A binder for this site on the DUF3343 domain-containing protein from Nitrospinota bacterium faces a mixed chemical problem. Hydrophobic side chains lie among acids and arginines, spread over helix, strand and loop, so covering the greasy parts also means approaching charges of both signs.

The target sequence: MSLCIAVFETTHETLRAEDFFRARDVKFRPVLKPRKIGSACRMALQFDCGEMEKALAAVGDGALSLMAFYRKDEDEWVKTYAR

The starting binder, a nanobody: QVQLVESGGGLAKPGGSLRLSCVATGTIRRMIIMGWYRQAPGKDRELVAEIASGGETNYADSVKGRFTISRDDAKNAVYLQMSDLKSEDTAVYYCNILATLRDSPPYDAYDYWGQGTRVTVSS

Structure prediction before any mutation:
Amino acid sequence: MSLCIAVFETTHETLRAEDFFRARDVKFRPVLKPRKIGSACRMALQFDCGEMEKALAAVGDGALSLMAFYRKDEDEWVKTYAR
Amino acid sequence: QVQLVESGGGLAKPGGSLRLSCVATGTIRRMIIMGWYRQAPGKDRELVAEIASGGETNYADSVKGRFTISRDDAKNAVYLQMSDLKSEDTAVYYCNILATLRDSPPYDAYDYWGQGTRVTVSS
Repeated sequence: MSLCIAVFETTHETLRAEDFFRARDVKFRPVLKPRKIGSACRMALQFDCGEMEKALAAVGDGALSLMAFYRKDEDEWVKTYAR
Repeated sequence: QVQLVESGGGLAKPGGSLRLSCVATGTIRRMIIMGWYRQAPGKDRELVAEIASGGETNYADSVKGRFTISRDDAKNAVYLQMSDLKSEDTAVYYCNILATLRDSPPYDAYDYWGQGTRVTVSS
């Protein structure tokens, strides 16, 4: 329903995150990281915000270097979780 | 090894159109993000357009509504349709892809760049 993105520190961490999201059955889509969000990585993982608990579990499973989750609020991305 | 071959540049008049093409060769497992950058003399290289594997696009404000990026994963290609060209679009245009060579760690994910194709817009 609501759209969220997970932003990681690097492209490699984002690719690792795909594996762990998949393992936890978090449906996701790789997207362009919004340019307003600072990070060396050009991609982010989009998922349903209702899946936030499973996404956090996946991050923990891989000890992933998550920077933050953001939620889409109209035309803006609002940070909803930071490590 | 991965190589990018750009084509389609050249001379155009203001208001004209050009279509740039970039084809990637080599052992590529996944093209994550493909894009076009440009560099005018004496200026820094700037993003023109980029497109993600899911089709999401991003454009520089200066080209919105005039340029369209597209990709063809079966051909390992990215295209830039340039319309309503202006003199300020004069630059060398560079193809860029972020791609992986493997499906599992280590992914061997790198940015690859073409040699550039010149676009000149003048009356």

Every structure here, and every verdict on whether a swap helps, hurts or preserves binding, is computed rather than measured. Each mutant is built on the best design so far, called the template, and compared with it. Numbering is sequential along each chain, without an antibody scheme.

## Tyr107Phe

In the binder's CDR3 loop, Tyr107 rests on the target's Leu15 and hydrogen bonds to that residue's backbone and to Asp19. Tyr107Phe, which removes the hydroxyl, is expected to leave binding about as is.

The phenylalanine loses both hydrogen bonds but lies against the target's Leu15 and Arg16, suggesting that the ring does much of the work. The template keeps tyrosine.

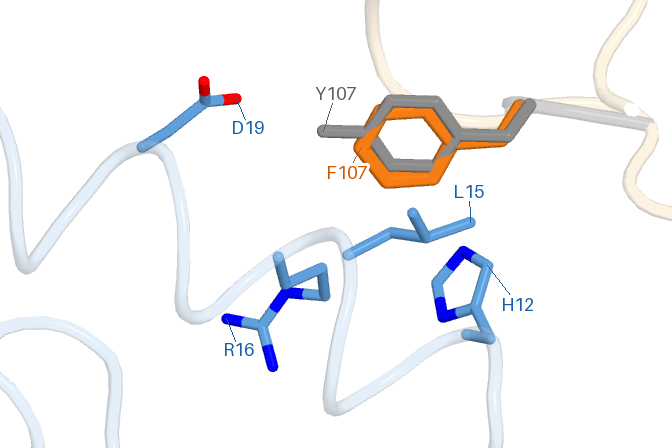
Tyr107Phe, with the old side chain in gray, the new one in orange, and the target's His12, Leu15, Arg16 and Asp19 in blue. Throughout, dashed lines are the polar contacts of just the one model drawn; only those that persist from model to model count as bonds in the text.

## Arg30Leu

Arg30, in CDR1, forms a salt bridge with the target's Glu18. Against the target, Arg30Leu makes for a worse predicted binder.

The mutant cannot be placed with confidence, so its contacts are unknown. Leucine has no charge to offer the glutamate, which is the likely cost, and arginine stays.

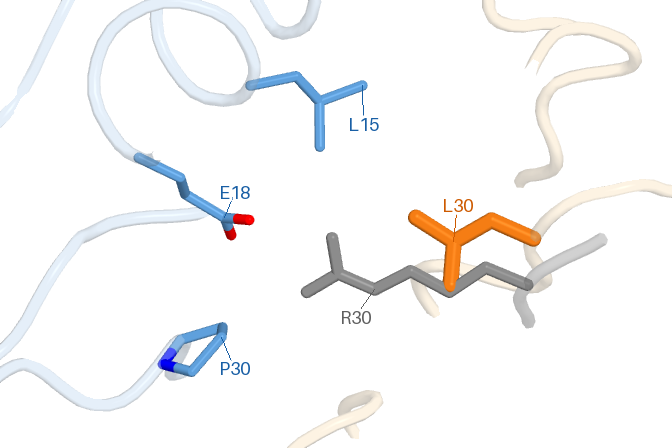
Arg30Leu beside the target's Leu15, Glu18 and Pro30.

## Ile32Tyr and Thr57Ile

Ile32 of CDR1 nestles against the target's Leu15 and Met43, while Thr57 of CDR2 only grazes the target's Leu32. With Ile32Tyr and Thr57Ile together, the modelled association seems to deteriorate sharply.

No reliable pose emerges. Tyrosine may be too bulky for the spot that isoleucine fills, but the blame cannot be assigned to one swap. Neither is kept.

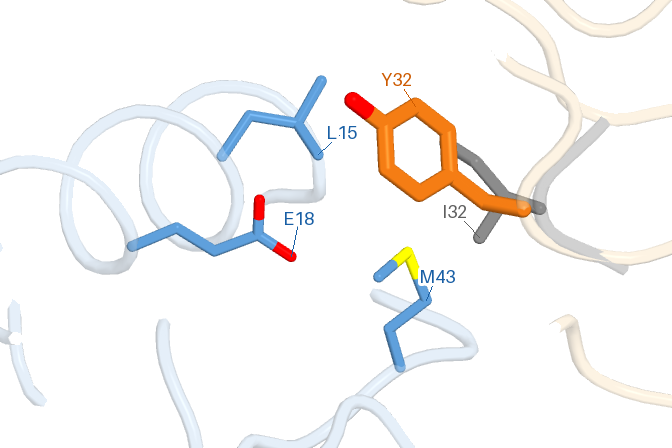
Ile32Tyr with the target's Leu15, Glu18 and Met43.

## Leu98Lys

Leu98, in CDR3, makes only light contact with the target's Thr11 and Arg42. The model says Leu98Lys weakens the interface.

Lysine brushes Thr11 alone. Elsewhere, the binder's Gly54 and Tyr107 gain backbone hydrogen bonds with the target's Pro30 and His12, respectively, evidently without making up the loss. A positive charge near Arg42 may be unwelcome, or leucine's hydrophobic bulk may be missed. The template is unchanged.

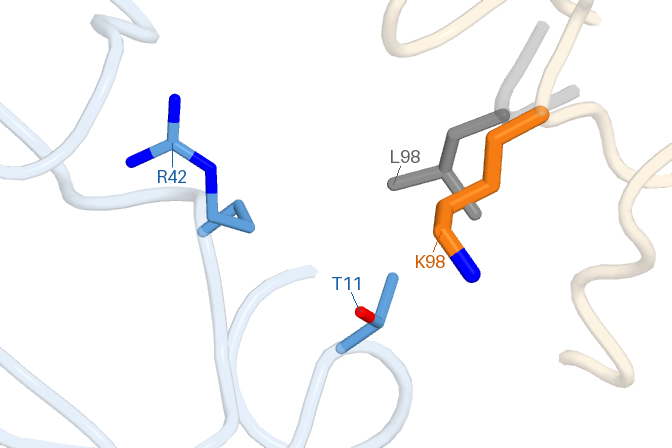
Leu98Lys near the target's Thr11 and Arg42.

## Leu98Asp

Leu98Asp puts a negative charge in place of the same leucine, at the edge of the target's Thr11 and Arg42. It is expected to weaken binding.

Aspartate skims both residues and forms no salt bridge. The binder's Gly54 and Tyr107 again gain contacts, while its Arg30 comes close to the like-charged Arg22 of the target. Since both charges fare worse, position 98 probably prefers a nonpolar side chain, and leucine remains.

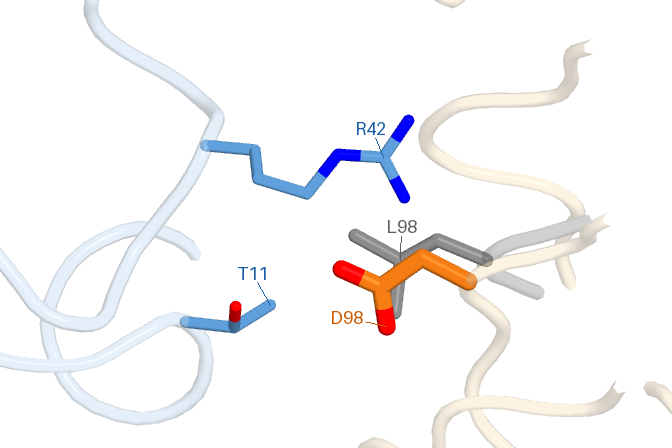
Leu98Asp near the target's Thr11 and Arg42.

## Asn58Glu

Asn58 of CDR2 sits just within reach of the target's Leu32 and Arg35. In the prediction, Asn58Glu makes for an essentially unchanged binder.

Glutamate touches the same pair just as lightly, and the binder's Tyr107 picks up contact with the target's His12. No salt bridge to Arg35 appears, which may be why the added charge buys nothing. The swap is set aside.

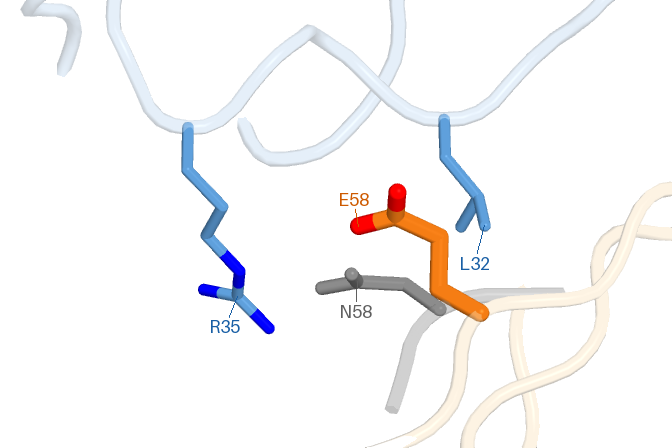
Asn58Glu alongside the target's Leu32 and Arg35.

## Glu56Ser

Glu56, also in CDR2, leans on Leu32 in a strand of the target and hydrogen bonds to its backbone. With Glu56Ser, the computed association seems to improve.

Serine keeps that hydrogen bond and settles against the target's Val31. The binder's Gly54 gains a backbone-to-backbone bond with the target's Pro30, so the shorter side chain may let the loop fit the strand more closely. Farther off, the binder's Tyr107 gains a backbone bond to the target's His12, and Arg30 of CDR1 nears the target's Arg22. This mutant becomes the template.

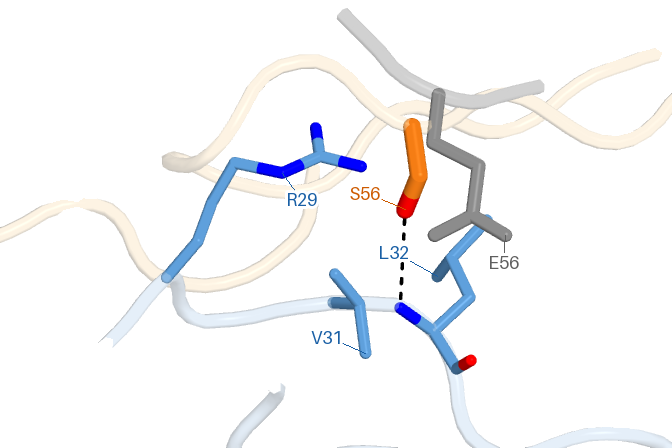
Glu56Ser with the target's Arg29, Val31 and Leu32.

## Arg102Ala

Arg102 belongs to CDR3 but has no lasting contact with the target. The model says Arg102Ala leaves the interface about as strong as before.

Alanine makes no steady contact either, and although the binder's Ile32 slips off the target's Leu15, position 102 appears to matter little. The template retains arginine.

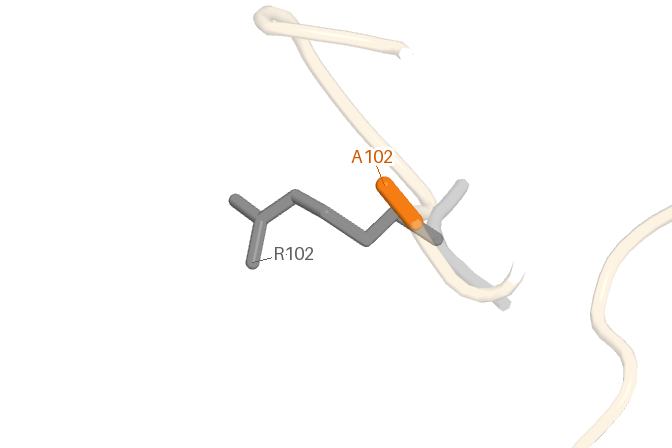
Arg102Ala, with no target residue close enough to be drawn.

## Leu98Ala

Leu98Ala trims to a methyl group the binder side chain that grazes the target's Thr11 and Arg42. It is expected to weaken binding greatly.

Alanine still brushes Arg42, and so small a change in contacts does not explain the drop. Taken with the lysine and aspartate mutants, it suggests that leucine's hydrophobic bulk supports the shape of the binder's own surface. Leucine stays.

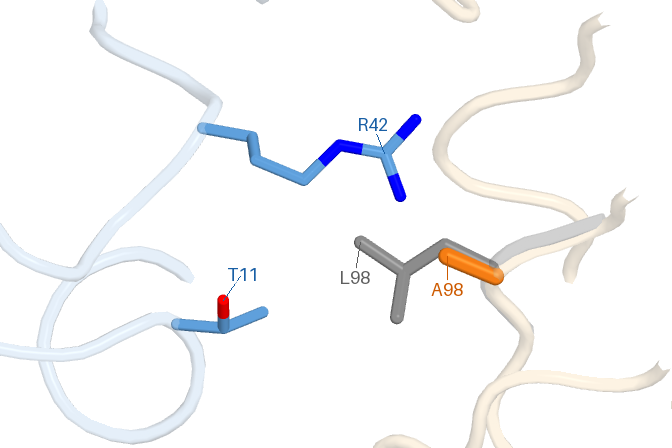
Leu98Ala near the target's Thr11 and Arg42.

## Ala52Glu and Leu98Val

Ala52 of CDR2 lies against the target's Val31 and Leu32, and Leu98 of CDR3 borders the target's Thr11 and Arg42. Pairing Ala52Glu with Leu98Val makes for a far worse predicted binder.

The pose is too uncertain to read. Glutamate may force a charge against hydrophobic residues, and valine may fill leucine's space poorly. Either or both could be responsible, and both are dropped.

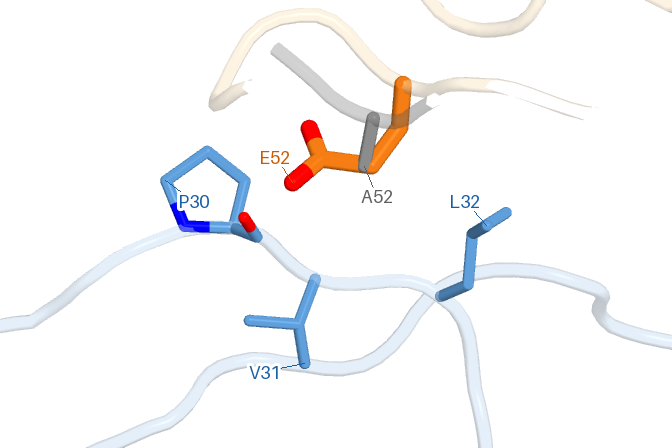
Ala52Glu beside the target's Pro30, Val31 and Leu32.

## Gly54Ala

Gly54 of CDR2 uses its backbone to hydrogen bond with the target's Arg29 and Pro30. With Gly54Ala, the modelled association seems to deteriorate.

Alanine touches both residues, but the two hydrogen bonds are gone. A lone methyl group probably supplies too little packing to repay that loss. The template keeps glycine.

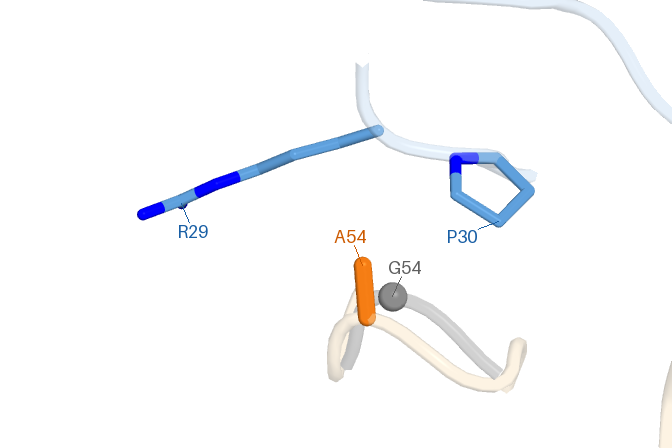
Gly54Ala with the target's Arg29 and Pro30.

## Thr100Ile

Thr100, in CDR3, has no consistent partner on the target. The model says Thr100Ile strengthens the interface.

Isoleucine reaches Leu15 on the target's helix, and covering this hydrophobic side chain is the likely gain. Meanwhile the binder's Ile32 loses touch with Leu15, its Tyr107 gives up the backbone bond to the target's His12, and its Arg30 no longer sits close to the target's Arg22. Ile100 joins Ser56 in the template.

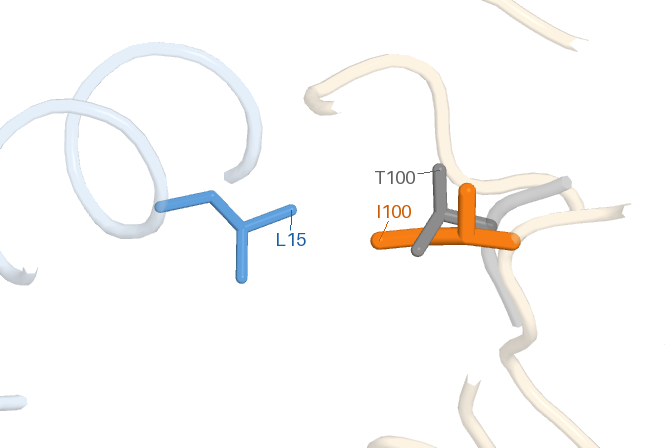
Thr100Ile next to the target's Leu15.

## Gly54Tyr and Ser56Asp

The binder's Gly54 bonds through its backbone to the target's Arg29 and Pro30, while its Ser56 meets the target's Val31 and bonds to the backbone of Leu32. Together, Gly54Tyr and Ser56Asp are expected to improve binding.

Tyrosine trades glycine's hydrogen bonds for packing against Arg29 and Pro30, where a ring offers far more surface than alanine did. Aspartate holds the backbone bond and contacts both Val31 and Leu32. The binder's Ile32 also returns to the target's Leu15, while Ala52 of CDR2 parts from the target's Val31. Broader coverage of the strand may explain the result, though neither swap can take the credit alone. Both enter the template.

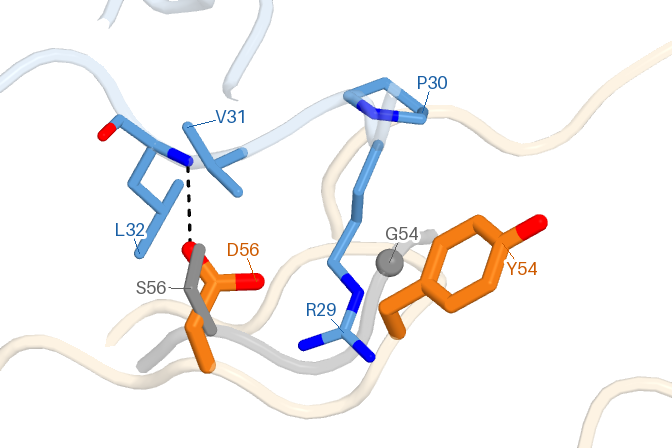
Gly54Tyr and Ser56Asp along the target's Arg29, Pro30, Val31 and Leu32.

## Asp56Gly

The binder's Asp56 now rests on the target's Val31 and Leu32 and bonds to the latter's backbone. Asp56Gly makes for a much worse binder in the prediction.

Only a faint contact with Leu32 survives. Glutamate, serine and aspartate all made the backbone bond, so its loss is a plausible cause, along with lost packing and perhaps a floppier loop. Aspartate is retained.

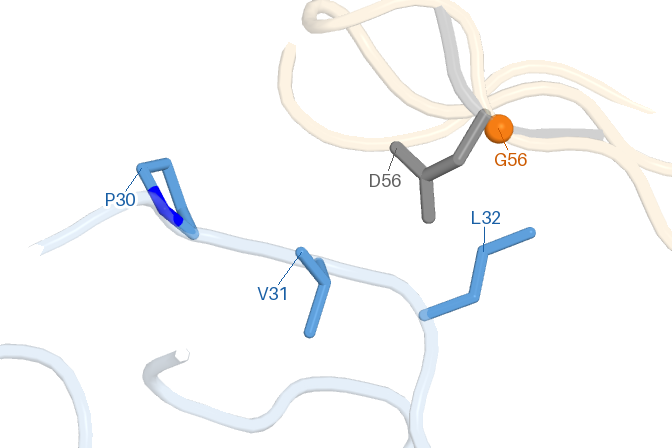
Asp56Gly with the target's Pro30, Val31 and Leu32.

## Ala52Trp

The binder's small Ala52 sits directly against the target's Leu32. With Ala52Trp, the computed association seems to deteriorate severely.

The mutant has no trustworthy placement on the target. Most likely there is no room for a large side chain here, which would also fit the mutant that carried glutamate at this position. Alanine stays.

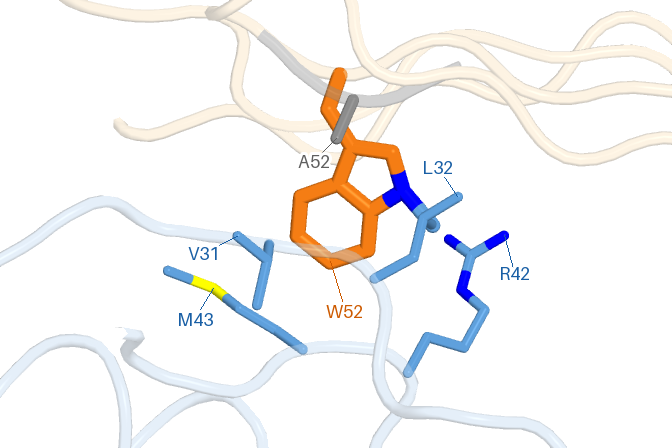
Ala52Trp among the target's Val31, Leu32, Arg42 and Met43.

## Tyr54Phe

The binder's Tyr54 lies against the target's Arg29 and Pro30. The model says Tyr54Phe leaves the interface intact.

Phenylalanine covers the same two residues, implying that the ring matters more than its hydroxyl. With no clear gain, the template keeps tyrosine.

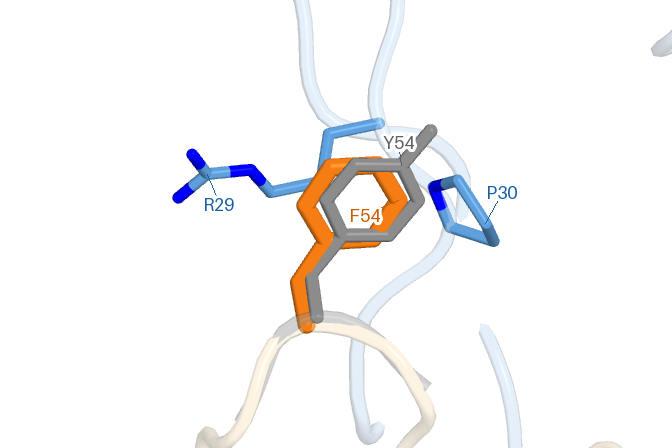
Tyr54Phe beside the target's Arg29 and Pro30.

## Arg30Val

Arg30Val replaces the CDR1 partner of the target's Glu18 with a short, branched hydrocarbon. It is expected to weaken binding substantially.

Valine finds no steady contact. The binder's Tyr54 also loses the target's Arg29, and its Ile100 loses the target's Leu15. As leucine fared worse here too, the salt bridge seems important, perhaps helping to seat the whole nanobody. Arginine remains.

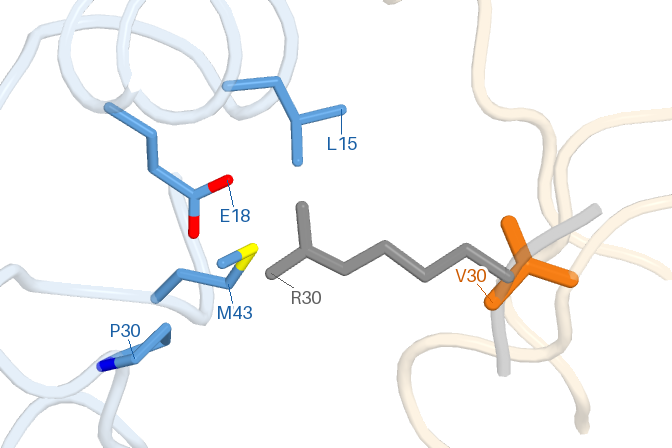
Arg30Val with the target's Leu15, Glu18, Pro30 and Met43.

## Ile100His and Tyr107Trp

In CDR3, Ile100 covers the target's Leu15, while Tyr107 spans the target's His12, Leu15, Arg16 and Asp19, hydrogen bonding to the last. Combining Ile100His and Tyr107Trp makes for a far worse predicted binder.

Histidine still meets Leu15, tryptophan keeps all of tyrosine's neighbors except Asp19, and the binder's Ala52 regains the target's Val31. Polar histidine may suit leucine poorly, or tryptophan may fit awkwardly, but the two effects cannot be separated. The missing hydrogen bond alone seems an unlikely cause, since phenylalanine did without it in an earlier template. Neither swap is kept.

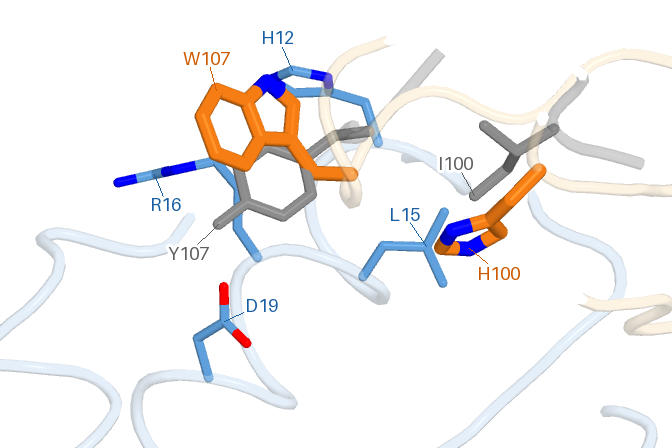
Ile100His and Tyr107Trp with the target's His12, Leu15, Arg16 and Asp19.

## What this target wants

The best design overall carries Gly54Tyr, Glu56Asp and Thr100Ile. It is predicted to bind far better than the starting nanobody, and its interface is modelled with confidence.

Its sequence: QVQLVESGGGLAKPGGSLRLSCVATGTIRRMIIMGWYRQAPGKDRELVAEIASYGDTNYADSVKGRFTISRDDAKNAVYLQMSDLKSEDTAVYYCNILAILRDSPPYDAYDYWGQGTRVTVSS

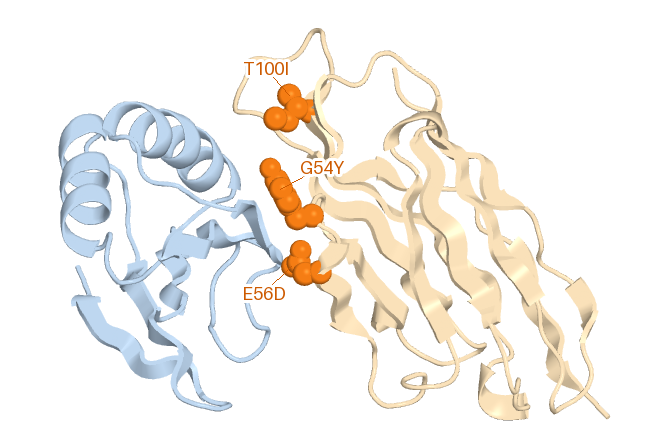
The final complex, with the target in pale blue, the binder in pale orange and the side chains that differ from the start as orange spheres.

Along the target's strand from Arg29 to Leu32, the predictions favor a closely fitted CDR2: a small residue at 52, and an aromatic ring at 54 together with a short polar side chain at 56 that bonds to the target's backbone. On the helix, they favor arginine at binder position 30 to pair with the target's Glu18, and isoleucine at 100 and tyrosine or phenylalanine at 107 to cover the target's Leu15. They also favor leucine at binder position 98, however slight its contacts look.

The binder's Ile32 and Ile33 add further packing, and its Glu50, Asn96 and Asp111 give the target's Arg42 polar partners, although none of these was tested alone. Binder positions 58 and 102 appear tolerant of the swaps tried.

The changes to avoid, by these predictions, are replacing the binder's Arg30 with a hydrophobic residue, crowding position 52, putting alanine at 54, stripping the side chain from 56, and charging or shrinking Leu98.